# Designing a nanobody against an insect LYR protein

The target is a Complex 1 LYR protein domain-containing protein from the insect group Neoptera. The site of interest is a largely helical surface where hydrophobic side chains lie among lysines and arginines.

Target sequence: MPAPGKLQVLTLYKALLREASKFPAYNFRMYGLRRVRDGFKINKSITDEAKIIEKYEEGIKSLDIIKRQVVISSLFRTDTLVIEKMQ

Starting nanobody: QVQLQESGGGLVQAGGSLRLSCAASGTIYDDDKMGWYRQAPGKERELVASIIFEDSINYADSVKGRFTISRDNAKNTVYLQMNSLKPEDTAVYYCAVDRLIPLDDDDDYYYWGQGTQVTVSS

Predicted structure:
């Protein structure tokens, strides 16, 4: 598998940011956005093609995980807490 | 490089409204987190509201339901509509950009405006 280009890598980071921004709870959202930014800072200077492939594949897996976590968080955040405190 | 200029601050009576504007010069990306922060004398600067991707909005608990942040990408401008103002909202309000993925080596992660004073009298 050839190493992803700069555009593919940037597209992945933007997708990670978009998914992290969907967390309903502020603390999870800020943590997710920070983790994505920190990953970009650490990885942006990597030039070894094997390492770039490894980090790109890790990013793709992380994107899938975050998507599932956002769905789970959205299903349980608002309806339970708001209803319990509306009285 | 981004420069931010706030406007719309001033003196207003409790219960009143103000609309702050922040015009940005330079390039603003949709994945830039834009926001409003405030600092009262002797206090730490605190987040008031932030927006990323036009649809991910966060408010401090103290302003929820009263303040609305919005973003006009065509004008490179972020707004803060402040309703039902209270004396405890008195502060210098700062516009900020948190550039999460800077593309240029000489780009900064954070840009700040000069601030605009909001004073709410009782």
């Amino acid at each position: 598998m050839p190493a992803p280009g700069k555009l593919q890598v940037l597209t992945l980071y933007k997708a990670l940011l978009r998914e992290a921004s969907k967390f309903p709870a502020y603390n999870f959202r800020m943590y997710g956005l920070r983790r994505v930014r920190d990953g970009f800072k650490i990885n942006k200077s990597i030039t070894d093609e094997a390492k770039i492939i490894e980090k790109y594949e890790e990013g793709i897996k992380s994107l899938d995980i975050i998507k599932r976590q956002v769905v789970i968080s959205s299903l349980f955040r608002t309806d339970t807490l708001v209803i319990e405190k509306m009285q | 490089q981004v420069q931010l200029q706030e406007s719309g601050g001033g003196l207003v009576q409790a219960g009143g409204s103000l609309r702050l504007s922040c015009a940005a010069s330079g390039t603003i990306y949709d994945d830039d987190k834009m926001g409003w922060y405030r600092q009262a004398p002797g206090k730490e600067r605190e987040l008031v509201a932030s927006i990323i991707f036009e649809d991910s909005i966060n408010y401090a608990d103290s302003v929820k339901g009263r303040f609305t942040i919005s973003r006009d990408n065509a004008k490179n401008t972020v707004y803060l509509q402040m309703n039902s103002l209270k004396p405890e909202d008195t502060a210098v309000y700062y516009c900020a950009v948190d550039r999460l993925i800077p593309l240029d080596d000489d780009d900064d992660y954070y840009y700040w405006g000069q601030g605009t004073q909001v004073t709410v009298s009782s």

All structures here are computer models of the nanobody with its target, and every outcome is predicted from them rather than measured. Numbering is sequential along each chain, and CDR1, CDR2 and CDR3 are the nanobody's binding loops. The starting design is the current lead until a variant improves on it.

## Step 1: Positions 56, 98 and 101

The replacements are S to D at position 56 in CDR2, and D to S at 98 and I to R at 101 in CDR3. The starting nanobody cannot be placed reliably on the target, so its contacts are unknown. Predicted binding is weaker. The variant's placement is also uncertain, leaving the loss unexplained.

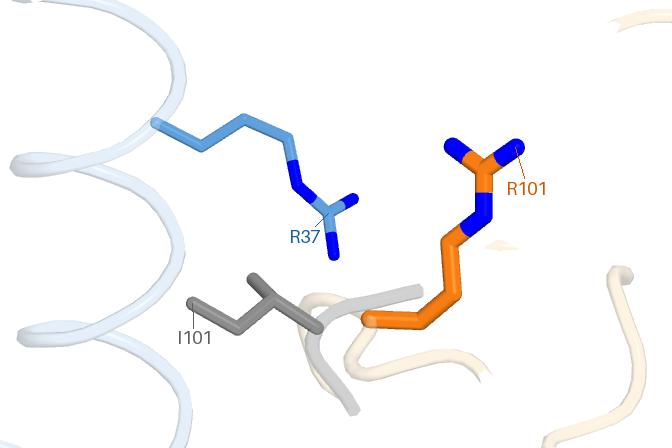
I to R at position 101 is overlaid near target R37, with the old side chain gray, the new one orange and the target blue. Dashes in these pictures mark polar contacts in a single prediction; only those that persist from model to model count as bonds in the text.

## Step 2: Positions 53 and 56

CDR2, its contacts still unknown, receives F to W at position 53 and S to D at 56. The result is a predicted loss, again with no dependable structure to explain it.

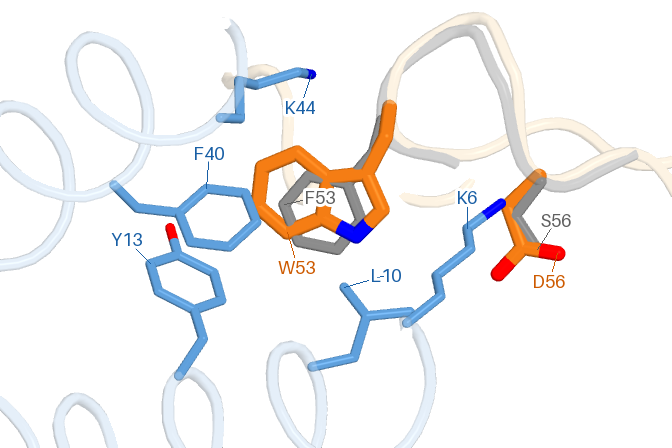
F to W at position 53 and S to D at 56 are overlaid near target L10, Y13 and F40.

## Step 3: Positions 33 and 101

The starting design now takes K to L at position 33 in CDR1 and I to L at 101. Predicted binding is stronger, and this variant becomes the current lead.

A defined interface emerges: binder L33 rests on target M30, while binder L101 lies against target Y13, K14, L17 and F40. Removing a lysine probably helps beside a positively charged surface, and both leucines cover hydrophobic groups, but their contributions cannot be separated.

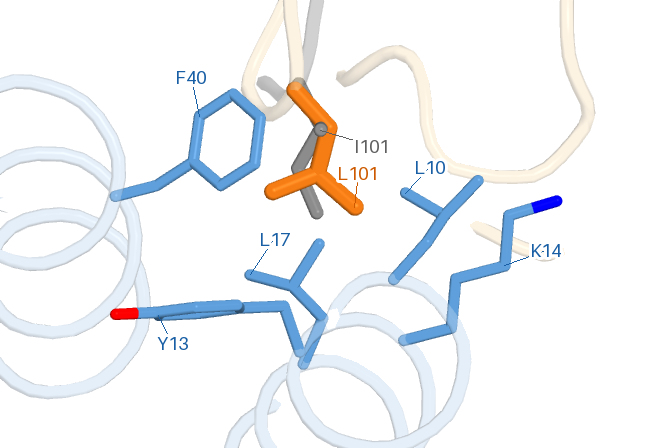
I to L at position 101 is shown with target Y13, K14, L17 and F40.

## Step 4: Positions 100, 101 and 109

CDR3 receives L to V at position 100, L to R at 101 and Y to L at 109. Binder L100 touches target L17, L33 and R37, L101 covers the patch around target Y13, and Y109 meets target K41. A large predicted loss follows, and the binding orientation becomes uncertain. Arginine plausibly suits a hydrophobic patch bordered by lysines poorly, although the two smaller side chains may also give up packing.

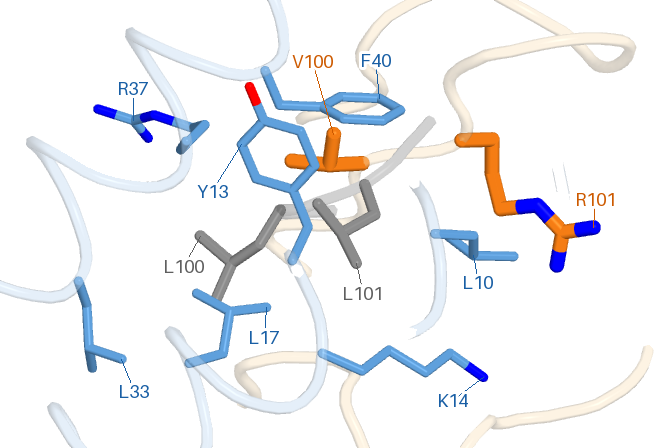
L to V at position 100 and L to R at 101 appear with target Y13, L17, L33 and F40.

## Step 5: Positions 56 and 102

This step pairs S to H at position 56 with P to D at 102. Binder S56 hydrogen-bonds to the backbone of target S21; P102, in CDR3, lies on target F40 and hydrogen-bonds through its backbone to target K44. Predicted binding is much weaker, with no reliable placement. Histidine may crowd the serine's space, and aspartate lacks proline's rigid, nonpolar ring.

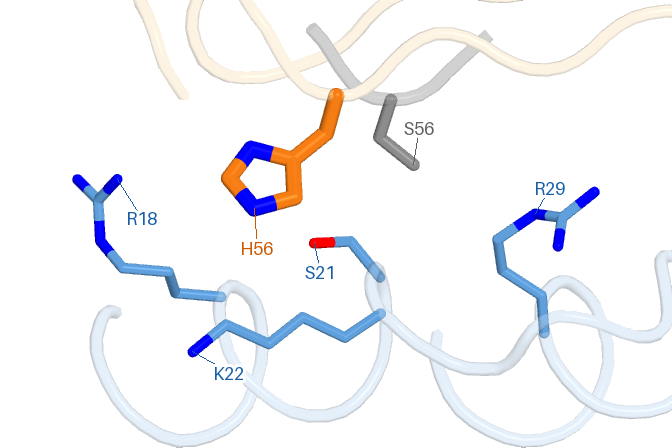
S to H at position 56 is shown beside target R18, S21 and R29.

## Step 6: Positions 55 and 110

The replacements are D to E at position 55 in CDR2 and Y to E at 110 in CDR3. Binder D55 forms a salt bridge with target R18, and Y110 hydrogen-bonds to target R37. The pair brings a predicted gain and is carried forward.

Neither glutamate holds a steady contact in this model. Instead, binder D30 pairs with target R18 and binder D31 touches target L17, while binder N58 lets go of target R29. Added negative charge may complement the basic site, but the direct contacts do not explain the gain.

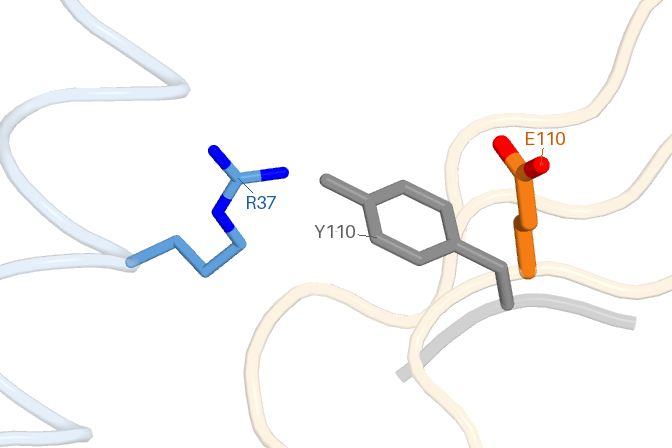
Y to E at position 110 is shown with target R37.

## Step 7: Positions 56 and 58

CDR2 takes S to D at position 56 and N to I at 58. The serine hydrogen-bonds to target S21, and the asparagine leans on target Y26. Predicted binding falls sharply, and the interface is no longer defined. Aspartate cannot donate a hydrogen bond as serine does, which may matter, as may the loss of asparagine's amide.

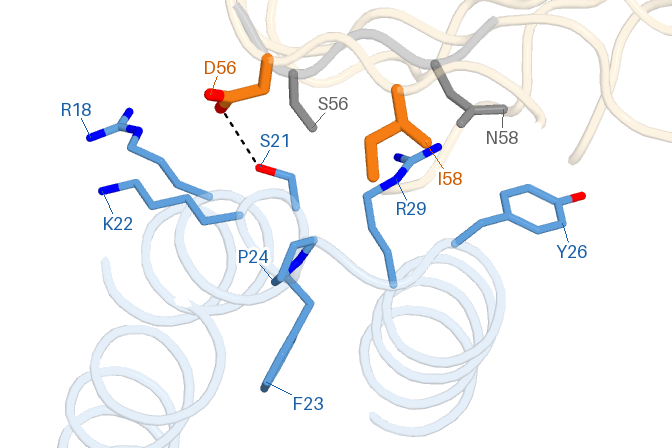
S to D at position 56 and N to I at 58 appear with target S21, Y26 and R29.

## Step 8: Positions 30, 101 and 109

D to S at position 30 in CDR1 accompanies L to N at 101 and Y to G at 109. Binder D30 pairs with target K14 and R18, L101 covers target Y13, L17 and F40, and Y109 touches target R37 and K41. The predicted loss is large, leaving no trustworthy complex. Removing charge pairing and hydrophobic coverage together is the likely cause.

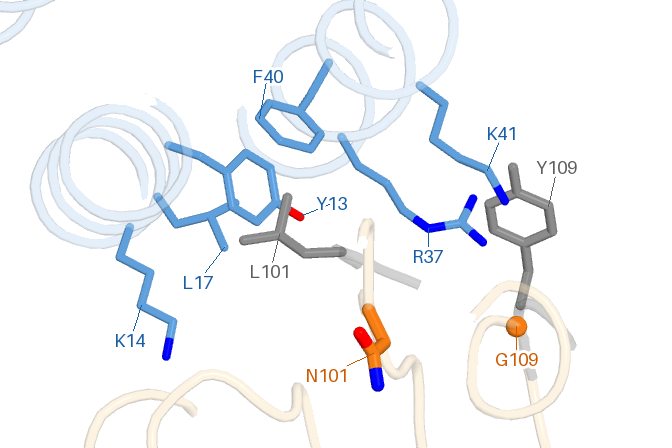
L to N at position 101 and Y to G at 109 appear with target Y13, F40 and K41.

## Step 9: Positions 58, 101 and 103

Here the replacements are N to R at position 58, L to P at 101 and L to E at 103. The old residues touch target Y26, the Y13 patch and L10, respectively. Predicted binding is weaker.

The nanobody sits differently: its R58 touches target P24 close to target R29, P101 has no lasting contact, and E103 grazes target K41. Repulsion between the arginines and the loss of leucine packing probably both contribute.

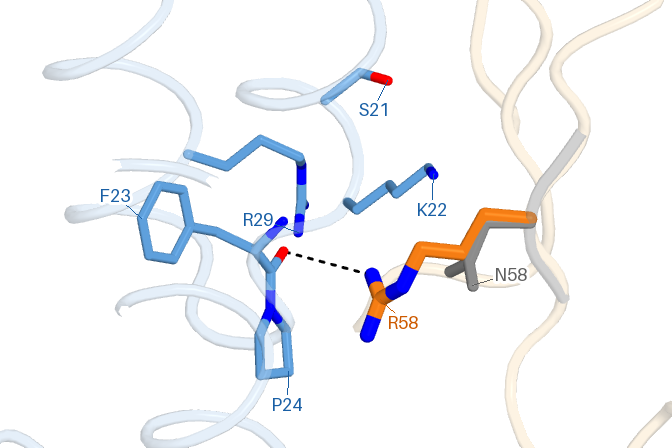
N to R at position 58 is overlaid near target P24 and R29.

## Step 10: Positions 53 and 100

F to L at position 53 comes with L to H at 100. Binder F53 spreads across target K14, L17, R18 and S21, while L100 meets target L17, L33 and R37. The variant suffers a large predicted loss and has no clear orientation. Leucine lacks the ring's flat face and histidine is more polar than leucine, so packing around target L17 may suffer from both.

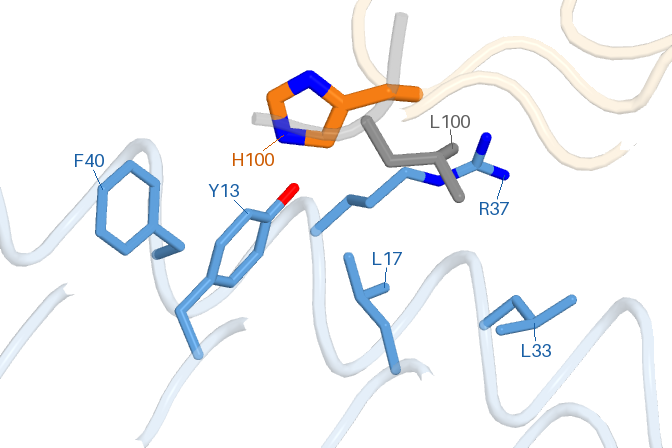
L to H at position 100 is shown with target L17, L33 and R37.

## Step 11: Positions 52 and 102

This variant has I to F at position 52 in CDR2 and P to L at 102. Binder I52 touches target L33, and P102 engages target F40 and K44. Predicted binding is far weaker, and no contacts can be assigned. Both positions remain nonpolar, suggesting a problem of side-chain fit or loop shape.

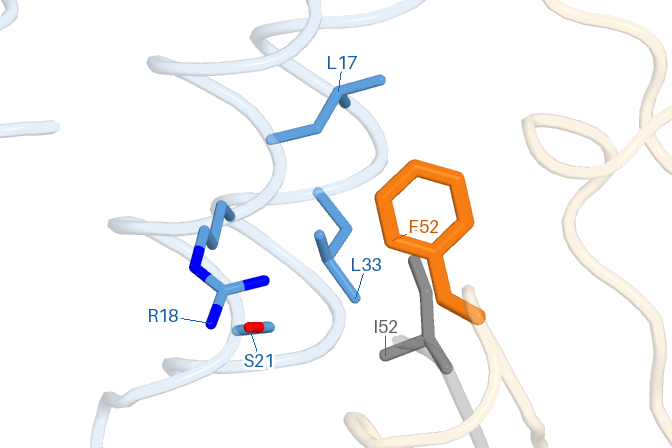
I to F at position 52 appears beside target L17, S21 and L33.

## Step 12: Positions 53 and 57

CDR2 receives F to M at position 53 and I to P at 57. Binder F53 lies along the target helix from K14 to S21, whereas I57 only brushes target R29. A large predicted loss results, with the placement unresolved. Flexible methionine may substitute poorly for the ring, or proline may distort the backbone.

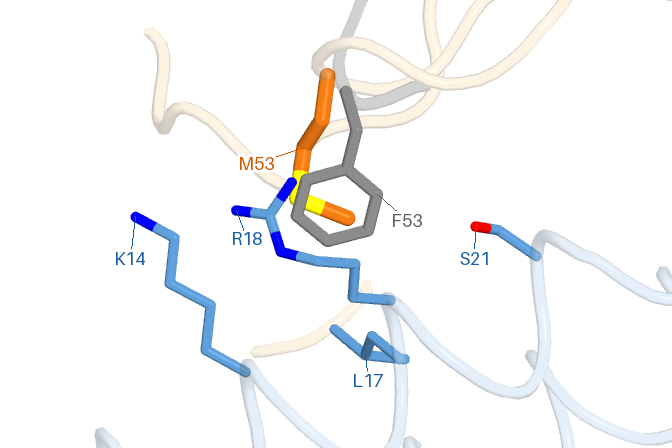
F to M at position 53 is overlaid near target K14, L17, R18 and S21.

## Step 13: Positions 53 and 109

F to L at position 53 is now paired with Y to W at 109. The phenylalanine covers target L17 and its neighbors, and the tyrosine rests on target R37 and K41. Predicted binding is much weaker, without a settled interface. The replacement shared with step 10 casts suspicion on leucine at 53, though neither step tests it alone.

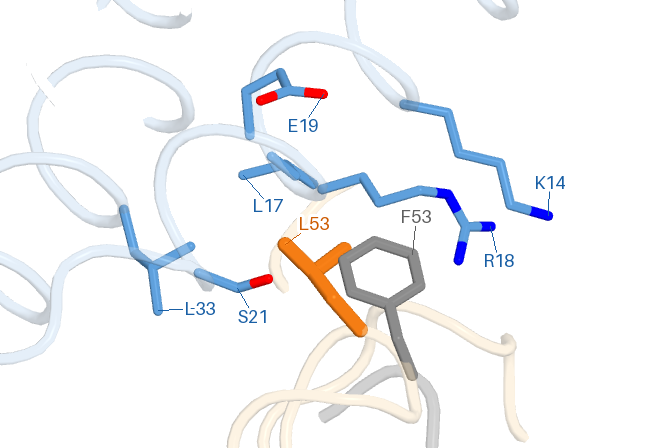
F to L at position 53 is overlaid near target K14, L17 and R18.

## Step 14: Positions 52, 101 and 108

The replacements are I to L at position 52, L to F at 101 and D to E at 108. Binder I52 meets target L33, L101 occupies the target's Y13 patch, and D108 has no regular partner. The outcome is a large predicted loss and an uncertain complex. Phenylalanine may be too bulky for the patch, or the altered branching at 52 may disturb CDR2.

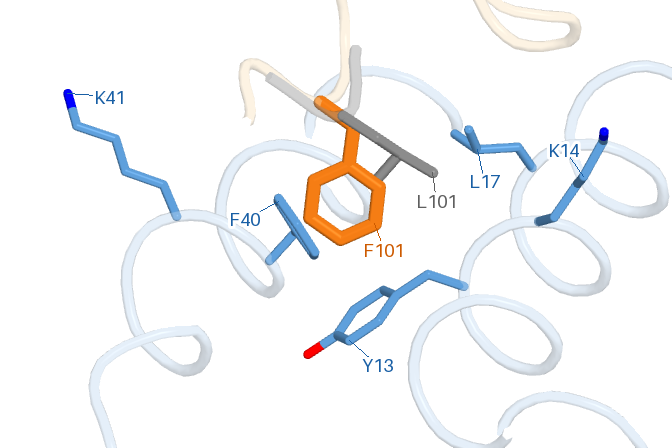
L to F at position 101 is overlaid near target Y13, L17 and F40.

## Step 15: Positions 98, 104 and 105

CDR3 takes D to M at position 98, D to S at 104 and D to G at 105. None of these aspartates contacts the target consistently. Predicted binding is much stronger, and all three replacements enter the current lead.

Binder M98 packs against target M30, S104 skims target K44, and G105 stays free. Elsewhere, binder D31 gains a salt bridge to target K14, and binder Y37 and S56 gain hydrogen bonds to target Y26 and S21, respectively. Binder D30, D31 and F53 lose their respective contacts with target R18, L17 and S21. Extra hydrophobic coverage of M30 is a plausible reason for the gain, but a reshaped loop could share the credit.

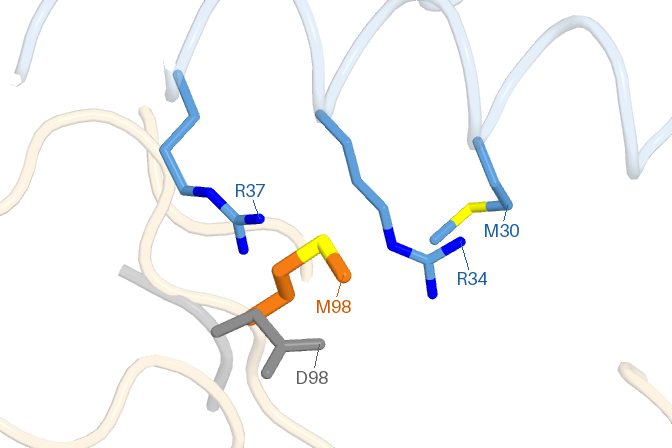
D to M at position 98 is shown with target M30, R34 and R37.

## Step 16: Positions 30 and 109

D to G at position 30 is combined with Y to L at 109. Binder D30 forms a salt bridge with target K14, and Y109 lies against target K41. The predicted loss is large, and the orientation becomes unreliable. Lost charge, a looser CDR1 or a poorer fit against K41 could each be responsible.

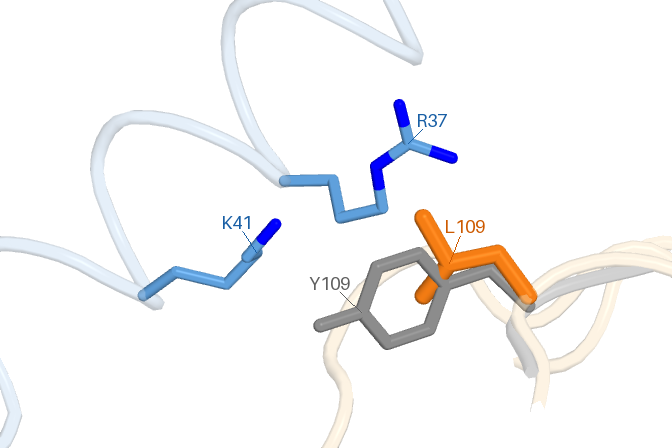
Y to L at position 109 is overlaid near target R37 and K41.

## Step 17: Positions 52 and 100

This step makes I to S at position 52 and L to N at 100. In the current lead, I52 just reaches target S21, while L100 covers target L17 and L33. Predicted binding drops steeply, with no dependable placement. Asparagine resembles leucine in size, so its polarity is a likely liability, and serine may support CDR2 less well.

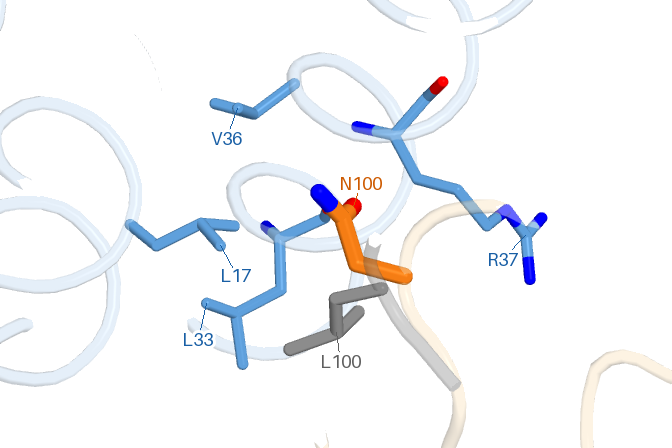
L to N at position 100 is overlaid near target L17 and L33.

## Step 18: Positions 33 and 53

L to K at position 33 restores the starting residue, alongside F to I at 53. Binder L33 touches target M30, and F53 touches target K14, L17 and R18. A large predicted loss follows, and the interface loses definition. This agrees with step 3 in suggesting that lysine is ill suited beside M30, but removing the aromatic ring could also account for it.

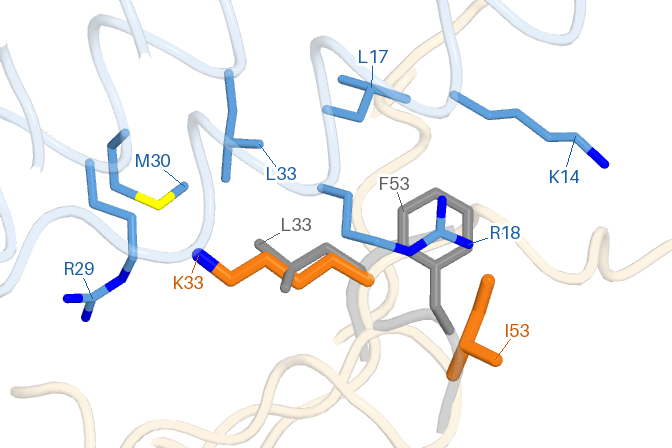
L to K at position 33 and F to I at 53 are overlaid near target L17, R18 and M30.

## Step 19: Positions 31 and 103

The replacements are D to E at position 31 and L to I at 103. Binder D31 pairs with target K14, and L103 lightly touches target K44. Predicted binding is essentially unchanged, so the current lead stays. Both new residues keep those contacts, as their similar chemistry would suggest, although binder D30 loses its bridge to target K14.

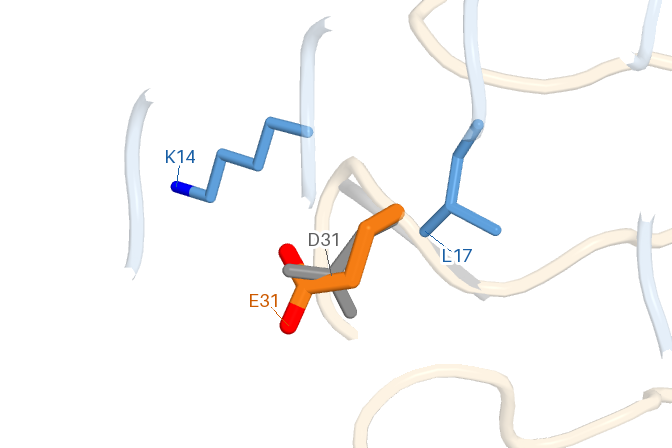
D to E at position 31 is shown with target K14 and L17.

## What the target wants from a binder

The best design combines the replacements from steps 3, 6 and 15. Its interface is modeled with confidence, and its predicted binding is far stronger than the starting nanobody's.

Final sequence: QVQLQESGGGLVQAGGSLRLSCAASGTIYDDDLMGWYRQAPGKERELVASIIFEESINYADSVKGRFTISRDNAKNTVYLQMNSLKPEDTAVYYCAVMRLLPLSGDDDYEYWGQGTQVTVSS

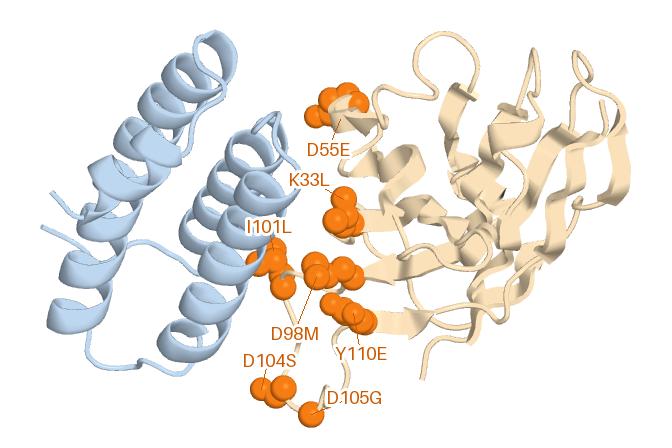
The final complex shows the target in pale blue and the binder in pale orange, with side chains that differ from the start as orange spheres.

The predictions favor a closely fitted hydrophobic center. Binder F53, L100 and L101 surround target L17, with L101 extending to target Y13 and F40, and P102 also resting on F40. Binder L33 and M98 cover target M30, while framework Y37 and L47 meet target Y26.

Around this center, they favor acidic side chains facing basic ones: in the final model, binder D30 and D31 pair with target K14, E55 with target R18, and E110 with target R34. Small, neutral polar residues at binder positions 56 and 58 hydrogen-bond to target S21 and R29, and binder Y109 lies against target K41. Acidity is not needed everywhere, since the unpartnered aspartates at 98, 104 and 105 give way with a large predicted gain.

The predictions disfavor variants with positive charge at binder positions 33, 58 or 101, polar residues at 100 or 101, or even hydrophobic substitutes for F53, L100, L101, P102 and Y109. Because every step changes several residues, these preferences are inferred from combinations, but together they suggest that shape matters here as well as hydrophobicity.